Researcher: The target is SarZ, an HTH-type transcriptional regulator from a Clostridiales bacterium: MKTSEIVKEIMEIFVKPKRQKQHIQEIIGDLSKGEVGILAYLLNEKNNISSNELESHLQVSSARIASTLNSLEKKGLIKRSKSEEDKRKIVISITTNGITKIEEHQEKVKRYVERLVETLGEKDSLEFIRIVKRIKEITRESIIEDQKEEKC

The starting minibinder is: PSSSSIRFRAWVIFEEGLRLAIAIVLDEEEEEDSEEGRRRRAARAMLALLLALVRVFILEELSQ

Predicted complex (target, then binder):
Amino acid sequence: MKTSEIVKEIMEIFVKPKRQKQHIQEIIGDLSKGEVGILAYLLNEKNNISSNELESHLQVSSARIASTLNSLEKKGLIKRSKSEEDKRKIVISITTNGITKIEEHQEKVKRYVERLVETLGEKDSLEFIRIVKRIKEITRESIIEDQKEEKC
Amino acid sequence: PSSSSIRFRAWVIFEEGLRLAIAIVLDEEEEEDSEEGRRRRAARAMLALLLALVRVFILEELSQ
Repeated sequence: MKTSEIVKEIMEIFVKPKRQKQHIQEIIGDLSKGEVGILAYLLNEKNNISSNELESHLQVSSARIASTLNSLEKKGLIKRSKSEEDKRKIVISITTNGITKIEEHQEKVKRYVERLVETLGEKDSLEFIRIVKRIKEITRESIIEDQKEEKC
Repeated sequence: PSSSSIRFRAWVIFEEGLRLAIAIVLDEEEEEDSEEGRRRRAARAMLALLLALVRVFILEELSQ
């Protein structure tokens, strides 16, 4: 089978399906992907981060970030406070309710993946893991090569 | 430094892939409910997750 035929088949898999947001919410909860991203980041990477720093990390409009942060604050999942180091600086932190909410989301994701593995079967799931590991290694090698060619 | 910005985007990218995987499974339930259809949907969902993982792998390697 030619590479071009394989690529075409792969790309056709991503034809956008009809989505029912209500059904997705039933499976993984009512957080938007932006809300999940912010909560997961605060929990796992860096708490007490400025909104300016968050904006510099996202490649989306500052209006979208502000809207997402306002939604999270209204839900009680984050809070805004003055920095201990610089009281003129406003920092964003995850609340206890925010931790609970993102952990519940992550548990629902785990259960969804468990159902996928059960449907696919052990043999094919182990093959998927092997392919993921191989692609991770190939990707790492490609990035290292590109960085050696980078001008600065 | 720049690794923080890459990791934030990685969380969003993974969530996007997850939602695509779920949508694939939900969409095909309306058209086909057979053992072969269920396996095909699961395989497509896993490939959607693979795409998200590849994008995350790229971002993680850039953080080093």

Where does it sit?

Modeller: Its first helix runs from target H57 past K33 to I28 and Y112. Its second covers a largely hydrophobic surface including target I13, L116, F128 and I143. The structures and binding effects, however plausible, are computed rather than measured. Each variant is compared with the reference, the best design so far.

Researcher: In the first helix, S5 touches target H57 and R7 forms a salt bridge with target E45. Is the S5A, R7K variant better, worse or the same?

Modeller: Better, by prediction, and it becomes the reference. K7 keeps the bridge, while A5 packs against target L58 and Q59 and makes a backbone hydrogen bond with H57. Alanine may seat the helix more closely, though neither mutation is isolated.

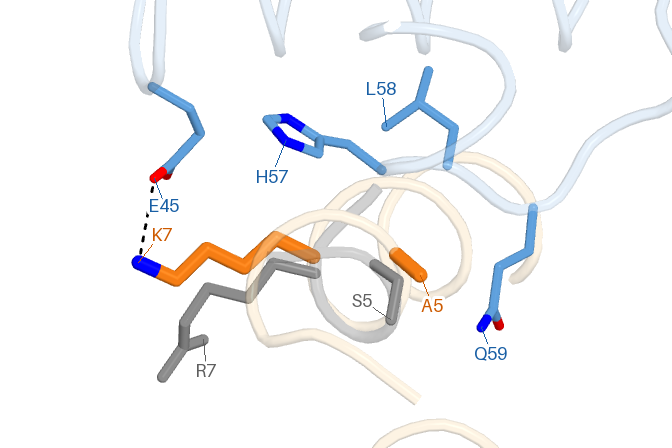
S5A and R7K beside target E45, H57, L58 and Q59, with old side chains gray, new ones orange and target residues blue. The close-ups each come from a single predicted structure, whose polar contacts are dashed; a bond that most other predictions lack is treated as absent in the text.

Researcher: Along that helix, W11 rests on target A40, and L26 on target H23 and I27. Do W11S and L26E improve or worsen binding?

Modeller: They improve predicted binding, and both are kept. S11 only grazes target V36 and G37, and E26 retains I27. The contacts don't explain the gain.

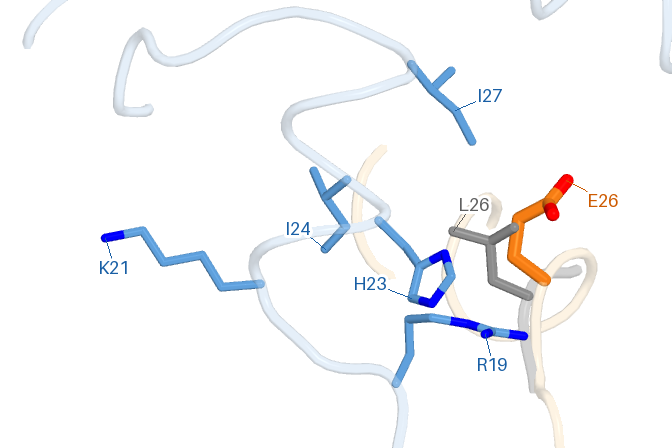
L26E near target H23, I24 and I27.

Researcher: Binder F8 packs against target G37, L58 and V60. Binder R19 touches target I24, I28 and K33 and hydrogen-bonds to L31's backbone. P1 and R44 brush target Q59 and I13, respectively. What do P1Q, F8Y, R19Q and R44E do?

Modeller: Nothing notable; predicted binding holds steady, so the reference stays. Y8 keeps the ring's contacts, Q19 retains only I24, and E44 forms a salt bridge with target K16. Gains and losses may cancel.

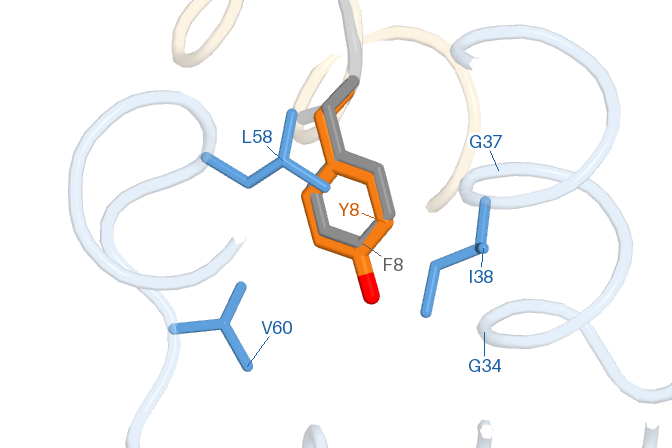
F8Y among target G37, L58 and V60.

Researcher: Now pair F8Y with L20R, where the leucine touches target F14. Does that help or harm?

Modeller: Neither, really, in the prediction. Y8 again sits like phenylalanine, and R20 hydrogen-bonds to target F14's backbone, perhaps offsetting the lost packing.

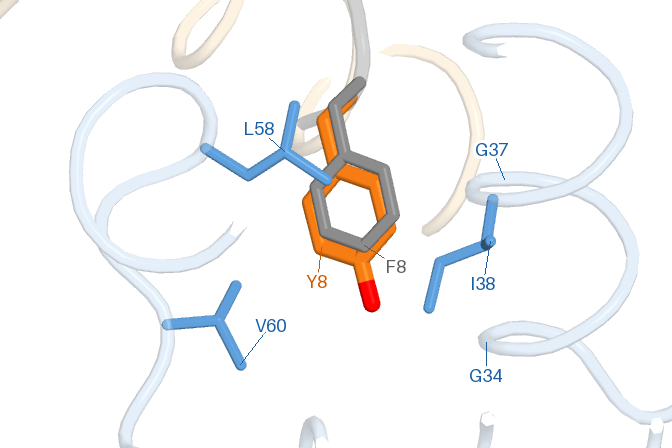
F8Y near target G37, I38, L58 and V60.

Researcher: S4 touches target Y41 and H57, and E16 pairs with target K33. In the second helix, A42 and I58 meet target T119 and T139, respectively. After S4T, E16L, A42R and I58M, does it bind more or less avidly?

Modeller: Far less avidly, the model suggests. All four keep their partners, and M58 adds target I143, but leucine cannot make the K33 salt bridge. Arginine may also crowd position 42.

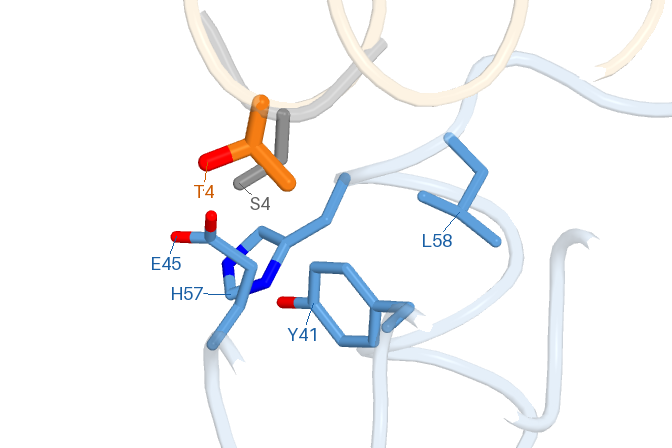
S4T beside target Y41 and H57.

Researcher: L18 packs against target I28, V109 and Y112, and M46 against target L116 and F128. Loop residue E29 pairs with target K18, and R44 skims target I13. How does L18Q, E29F, R44H, M46I compare?

Modeller: It is predicted to be far worse, with no reliable bound arrangement. Polar glutamine in a hydrophobic patch is one suspect, but the four mutations can't be separated.

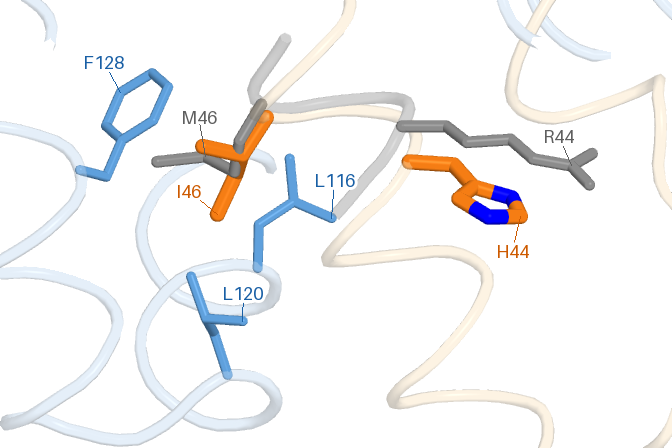
M46I and R44H, with target L116, L120 and F128.

Researcher: F8 still lies against target G37, L58 and V60, while loop residue E28 forms a salt bridge with target R19 and hydrogen-bonds to H23. Do F8M and E28Q improve or worsen things?

Modeller: They worsen predicted binding. M8 shifts toward target Y41, L54 and H57, binder A5 loses its backbone hydrogen bond, and Q28 makes no lasting contact. Losing either the ring or the charge could be responsible.

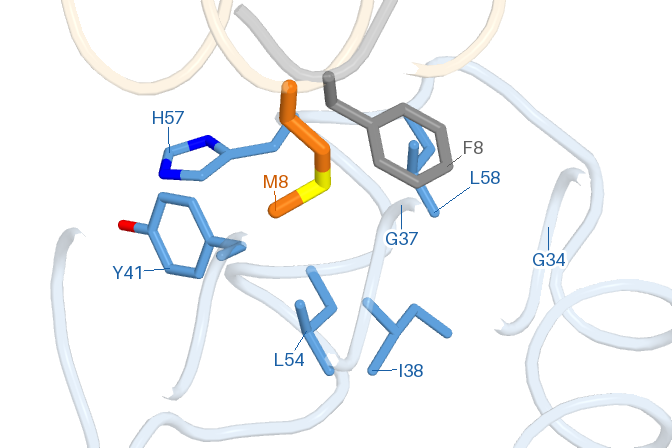
F8M among target G37, Y41, L54, H57 and L58.

Researcher: E30 has no stable partner, L53 grazes target V132, and L62 touches target I143. What do E30D, L53S and L62R do together with F8Y?

Modeller: They strengthen predicted binding, and all four enter the reference. Y8 and R62 keep the old contacts, D30 stays free, and S53 hydrogen-bonds to target K136. Binder I22 also gains a backbone hydrogen bond to target Y112. Earlier F8Y variants were neutral, so the new polar contacts are a likelier explanation.

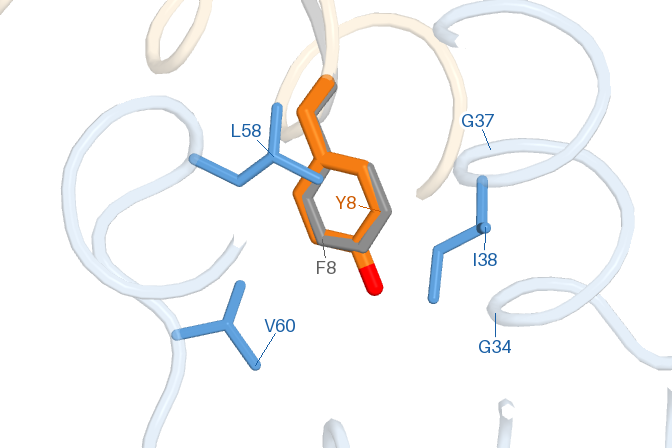
F8Y with target G34, G37, L58 and V60.

Researcher: E15 touches target K33 and V36 and hydrogen-bonds to H105. M46 now contacts target L116, L120 and F128. Do E15S and M46E help or harm?

Modeller: They harm predicted binding greatly, and no convincing complex emerges. Burying glutamate among hydrophobic residues is probably costly, and serine may be too short to reach H105.

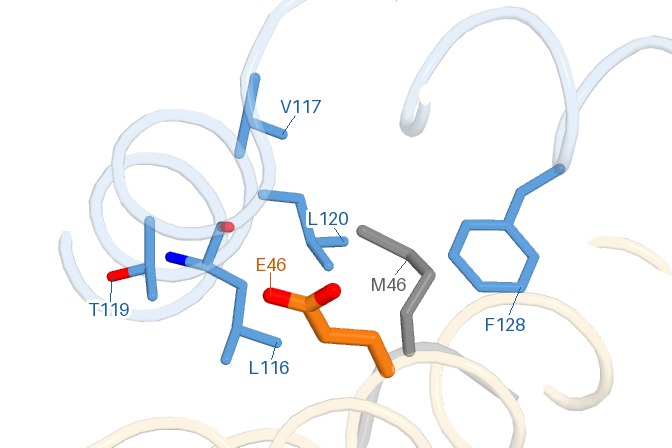
M46E laid onto the earlier design's pose, near target L116, L120 and F128.

Researcher: Take E15 again, along with E29, the partner of target K18. After E15I and E29G, is binding more or less avid?

Modeller: Less avid, it seems from the prediction. I15 keeps only K33, G29 loses the salt bridge, and binder R19 lets go of target I28 and K33. Both glutamates face basic residues, so either loss could matter.

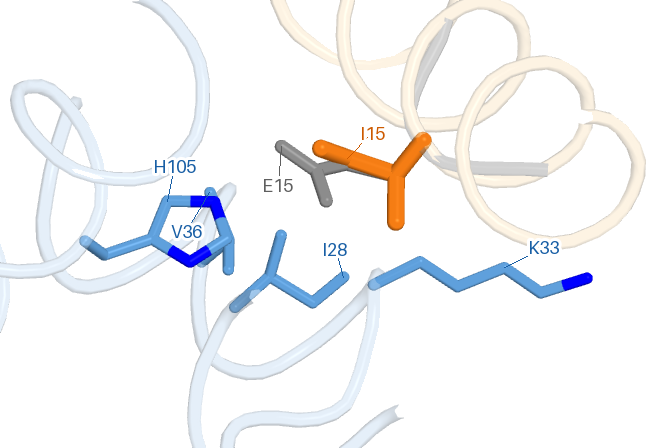
E15I near target K33, V36 and H105.

Researcher: In the second helix, L50 packs against target F128 and V132, and R62 against target I143. Is L50Y, R62W better, worse or the same?

Modeller: Worse, as modelled. Y50 adds target I135 and W62 keeps I143, but binder A42 loses target L120. The larger rings may nudge the helix out of place.

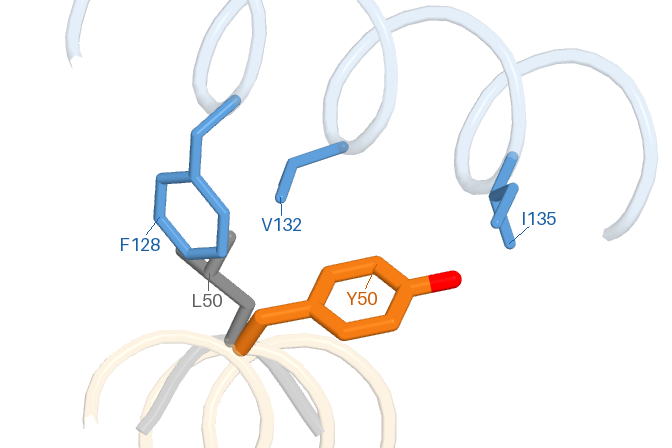
L50Y against target F128, V132 and I135.

Researcher: A23 touches target P17, and A48 just reaches target F14. Do A23W and A48F improve or worsen binding?

Modeller: Neither; the prediction looks neutral. W23 moves to target K18 and F48 packs against F14, but the hydrogen bonds to target Y112 and binder E29's salt bridge disappear, perhaps cancelling any benefit.

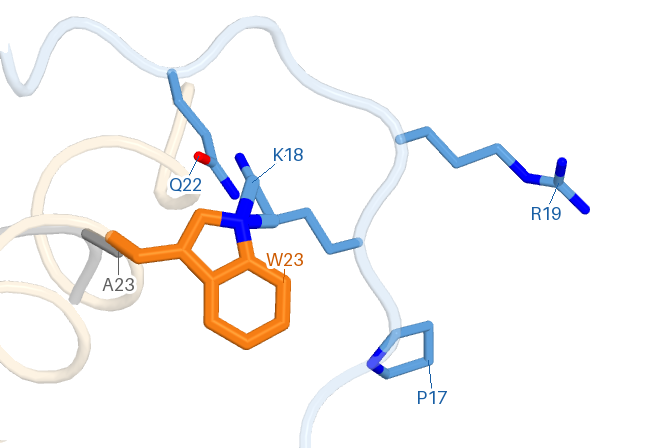
A23W beside target P17 and K18.

Researcher: R9 has no regular contact, and A48 again barely meets target F14. What do R9L and A48M do?

Modeller: Predicted binding holds steady. L9 stays unengaged, while M48 packs against target I13 and F14. There seems to be room here, but little reward for filling it.

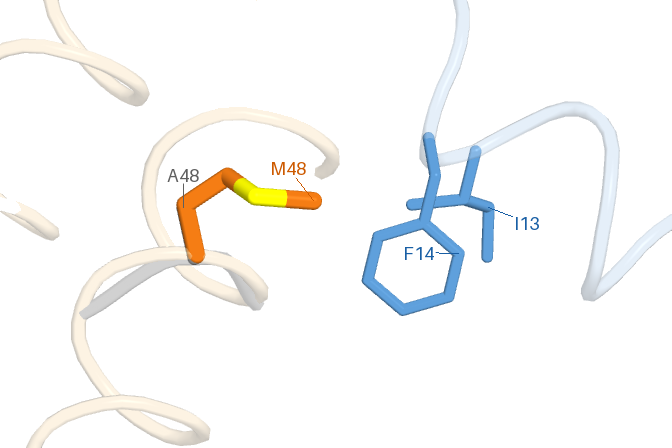
A48M next to target I13 and F14.

Researcher: Binder R19 spans target I24, I28, K33 and L31's backbone, and A42 sits against target T119 and L120. Do R19N and A42N help or harm?

Modeller: They harm it badly, by prediction. N19 keeps only I24. N42 hydrogen-bonds to T119 and touches target L116, but loses L120. Glutamine at 19 lost the same contacts in a neutral variant, so suspicion leans toward position 42.

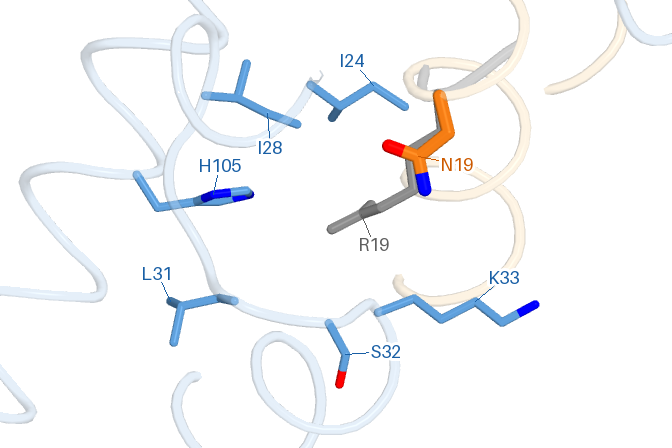
R19N near target I24, I28, L31 and K33.

Researcher: S4 lies against target Y41 and H57, and R44 against target I13. After S4A and R44K, does it bind more or less avidly?

Modeller: Apparently neither; computed binding looks unchanged. Both keep their contacts, suggesting that neither the hydroxyl nor arginine's particular head group is needed.

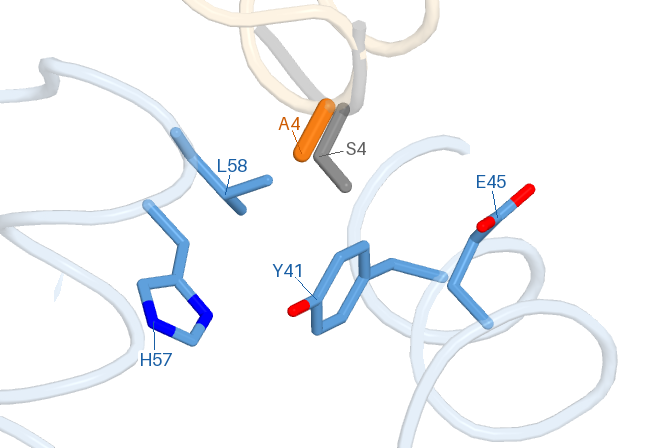
S4A next to target Y41 and H57.

Researcher: S11 skims target V36 and G37, and V54 touches target I135. Binder R19 and M46 hold their patches around target I28 and F128. How does S11I, R19Y, M46V, V54W compare?

Modeller: About the same in predicted binding. I11 packs against V36 and G37, Y19 keeps target I24 and I28, V46 keeps L120 and F128, and W54 adds a hydrogen bond to target T139. Losing the hydrogen bonds to target Y112 may offset the gains.

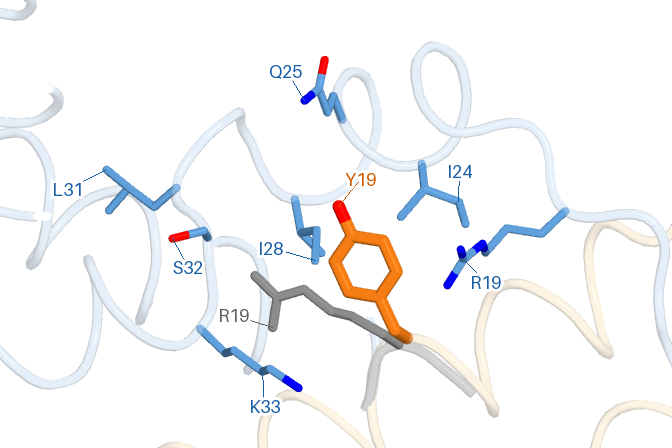
R19Y near target I24, I28 and K33.

Researcher: E15 and binder R19 both contact target K33, R44 touches target I13, and A45 touches target L116. Do E15V, R19S, R44L and A45S improve or worsen binding?

Modeller: They worsen predicted binding sharply. V15 loses the hydrogen bond to target H105, and S19 keeps only I24. L44 and S45 keep their partners, but binder A42 and M46 lose target L120. Both helices may be loosened.

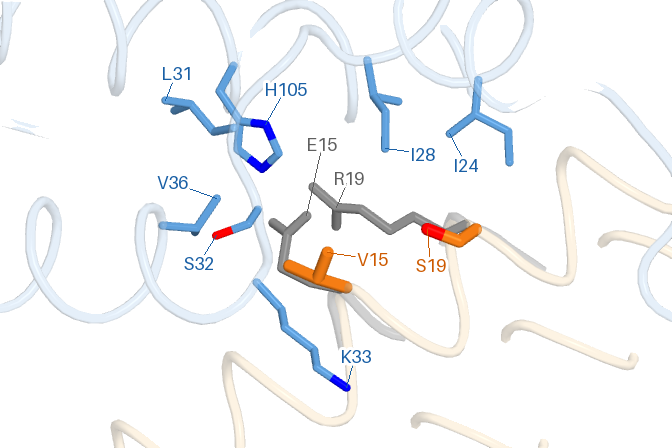
R19S and E15V near target I24, I28, K33, V36 and H105.

Researcher: L18 nestles among target I28, V109 and Y112, and R62 touches target I143. What do L18E and R62K do?

Modeller: They weaken predicted binding greatly, leaving no dependable pose. Lysine for arginine is conservative, so a charge in the hydrophobic patch at 18 is the likelier cause.

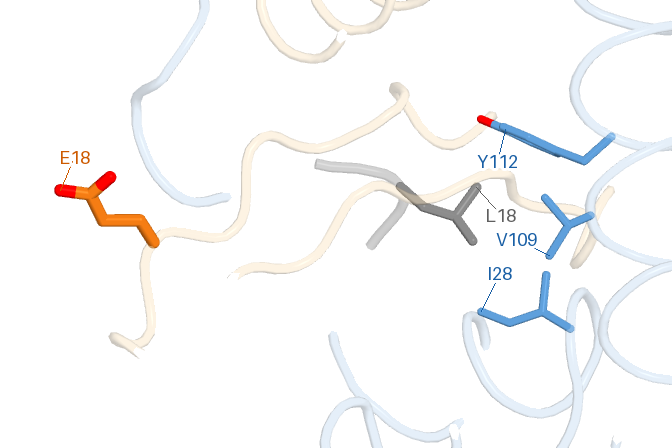
L18E laid onto the earlier design's pose, among target I28, V109 and Y112.

Researcher: Which design is best overall?

Modeller: The one carrying S5A, R7K, F8Y, W11S, L26E, E30D, L53S and L62R, predicted to bind far better than the start: PSSSAIKYRASVIFEEGLRLAIAIVEDEEDEEDSEEGRRRRAARAMLALLLASVRVFILEERSQ

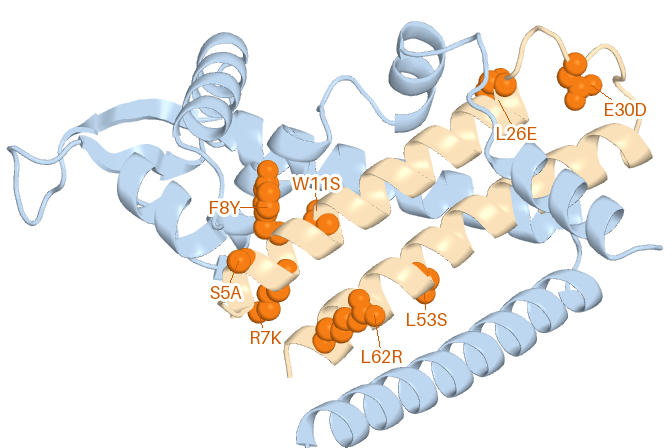
The final complex, with the target pale blue, the binder pale orange and side chains that differ from the start as orange spheres.

Researcher: What does this target want from a binder?

Modeller: Mutations came in groups, so each preference is an inference. The predictions favor leucine at binder position 18 against target I28, V109 and Y112, and hydrophobic residues at 46 and 50 around target F128, where M46 and L50 serve. They favor an aromatic ring at 8, small residues at 5 and 42, and glutamates at 15, 16, 28 and 29 facing target H105, K33, R19 and K18. Arginine suits position 19, though glutamine and tyrosine appear tolerable, and serine at 53 can bond to target K136. Positions 44 and 48 look permissive.

They argue against polar or charged residues at 18, a charge at 46, larger polar residues at 42 and removing those glutamates. Extra bulk brings no consistent predicted gain, even when it adds contacts.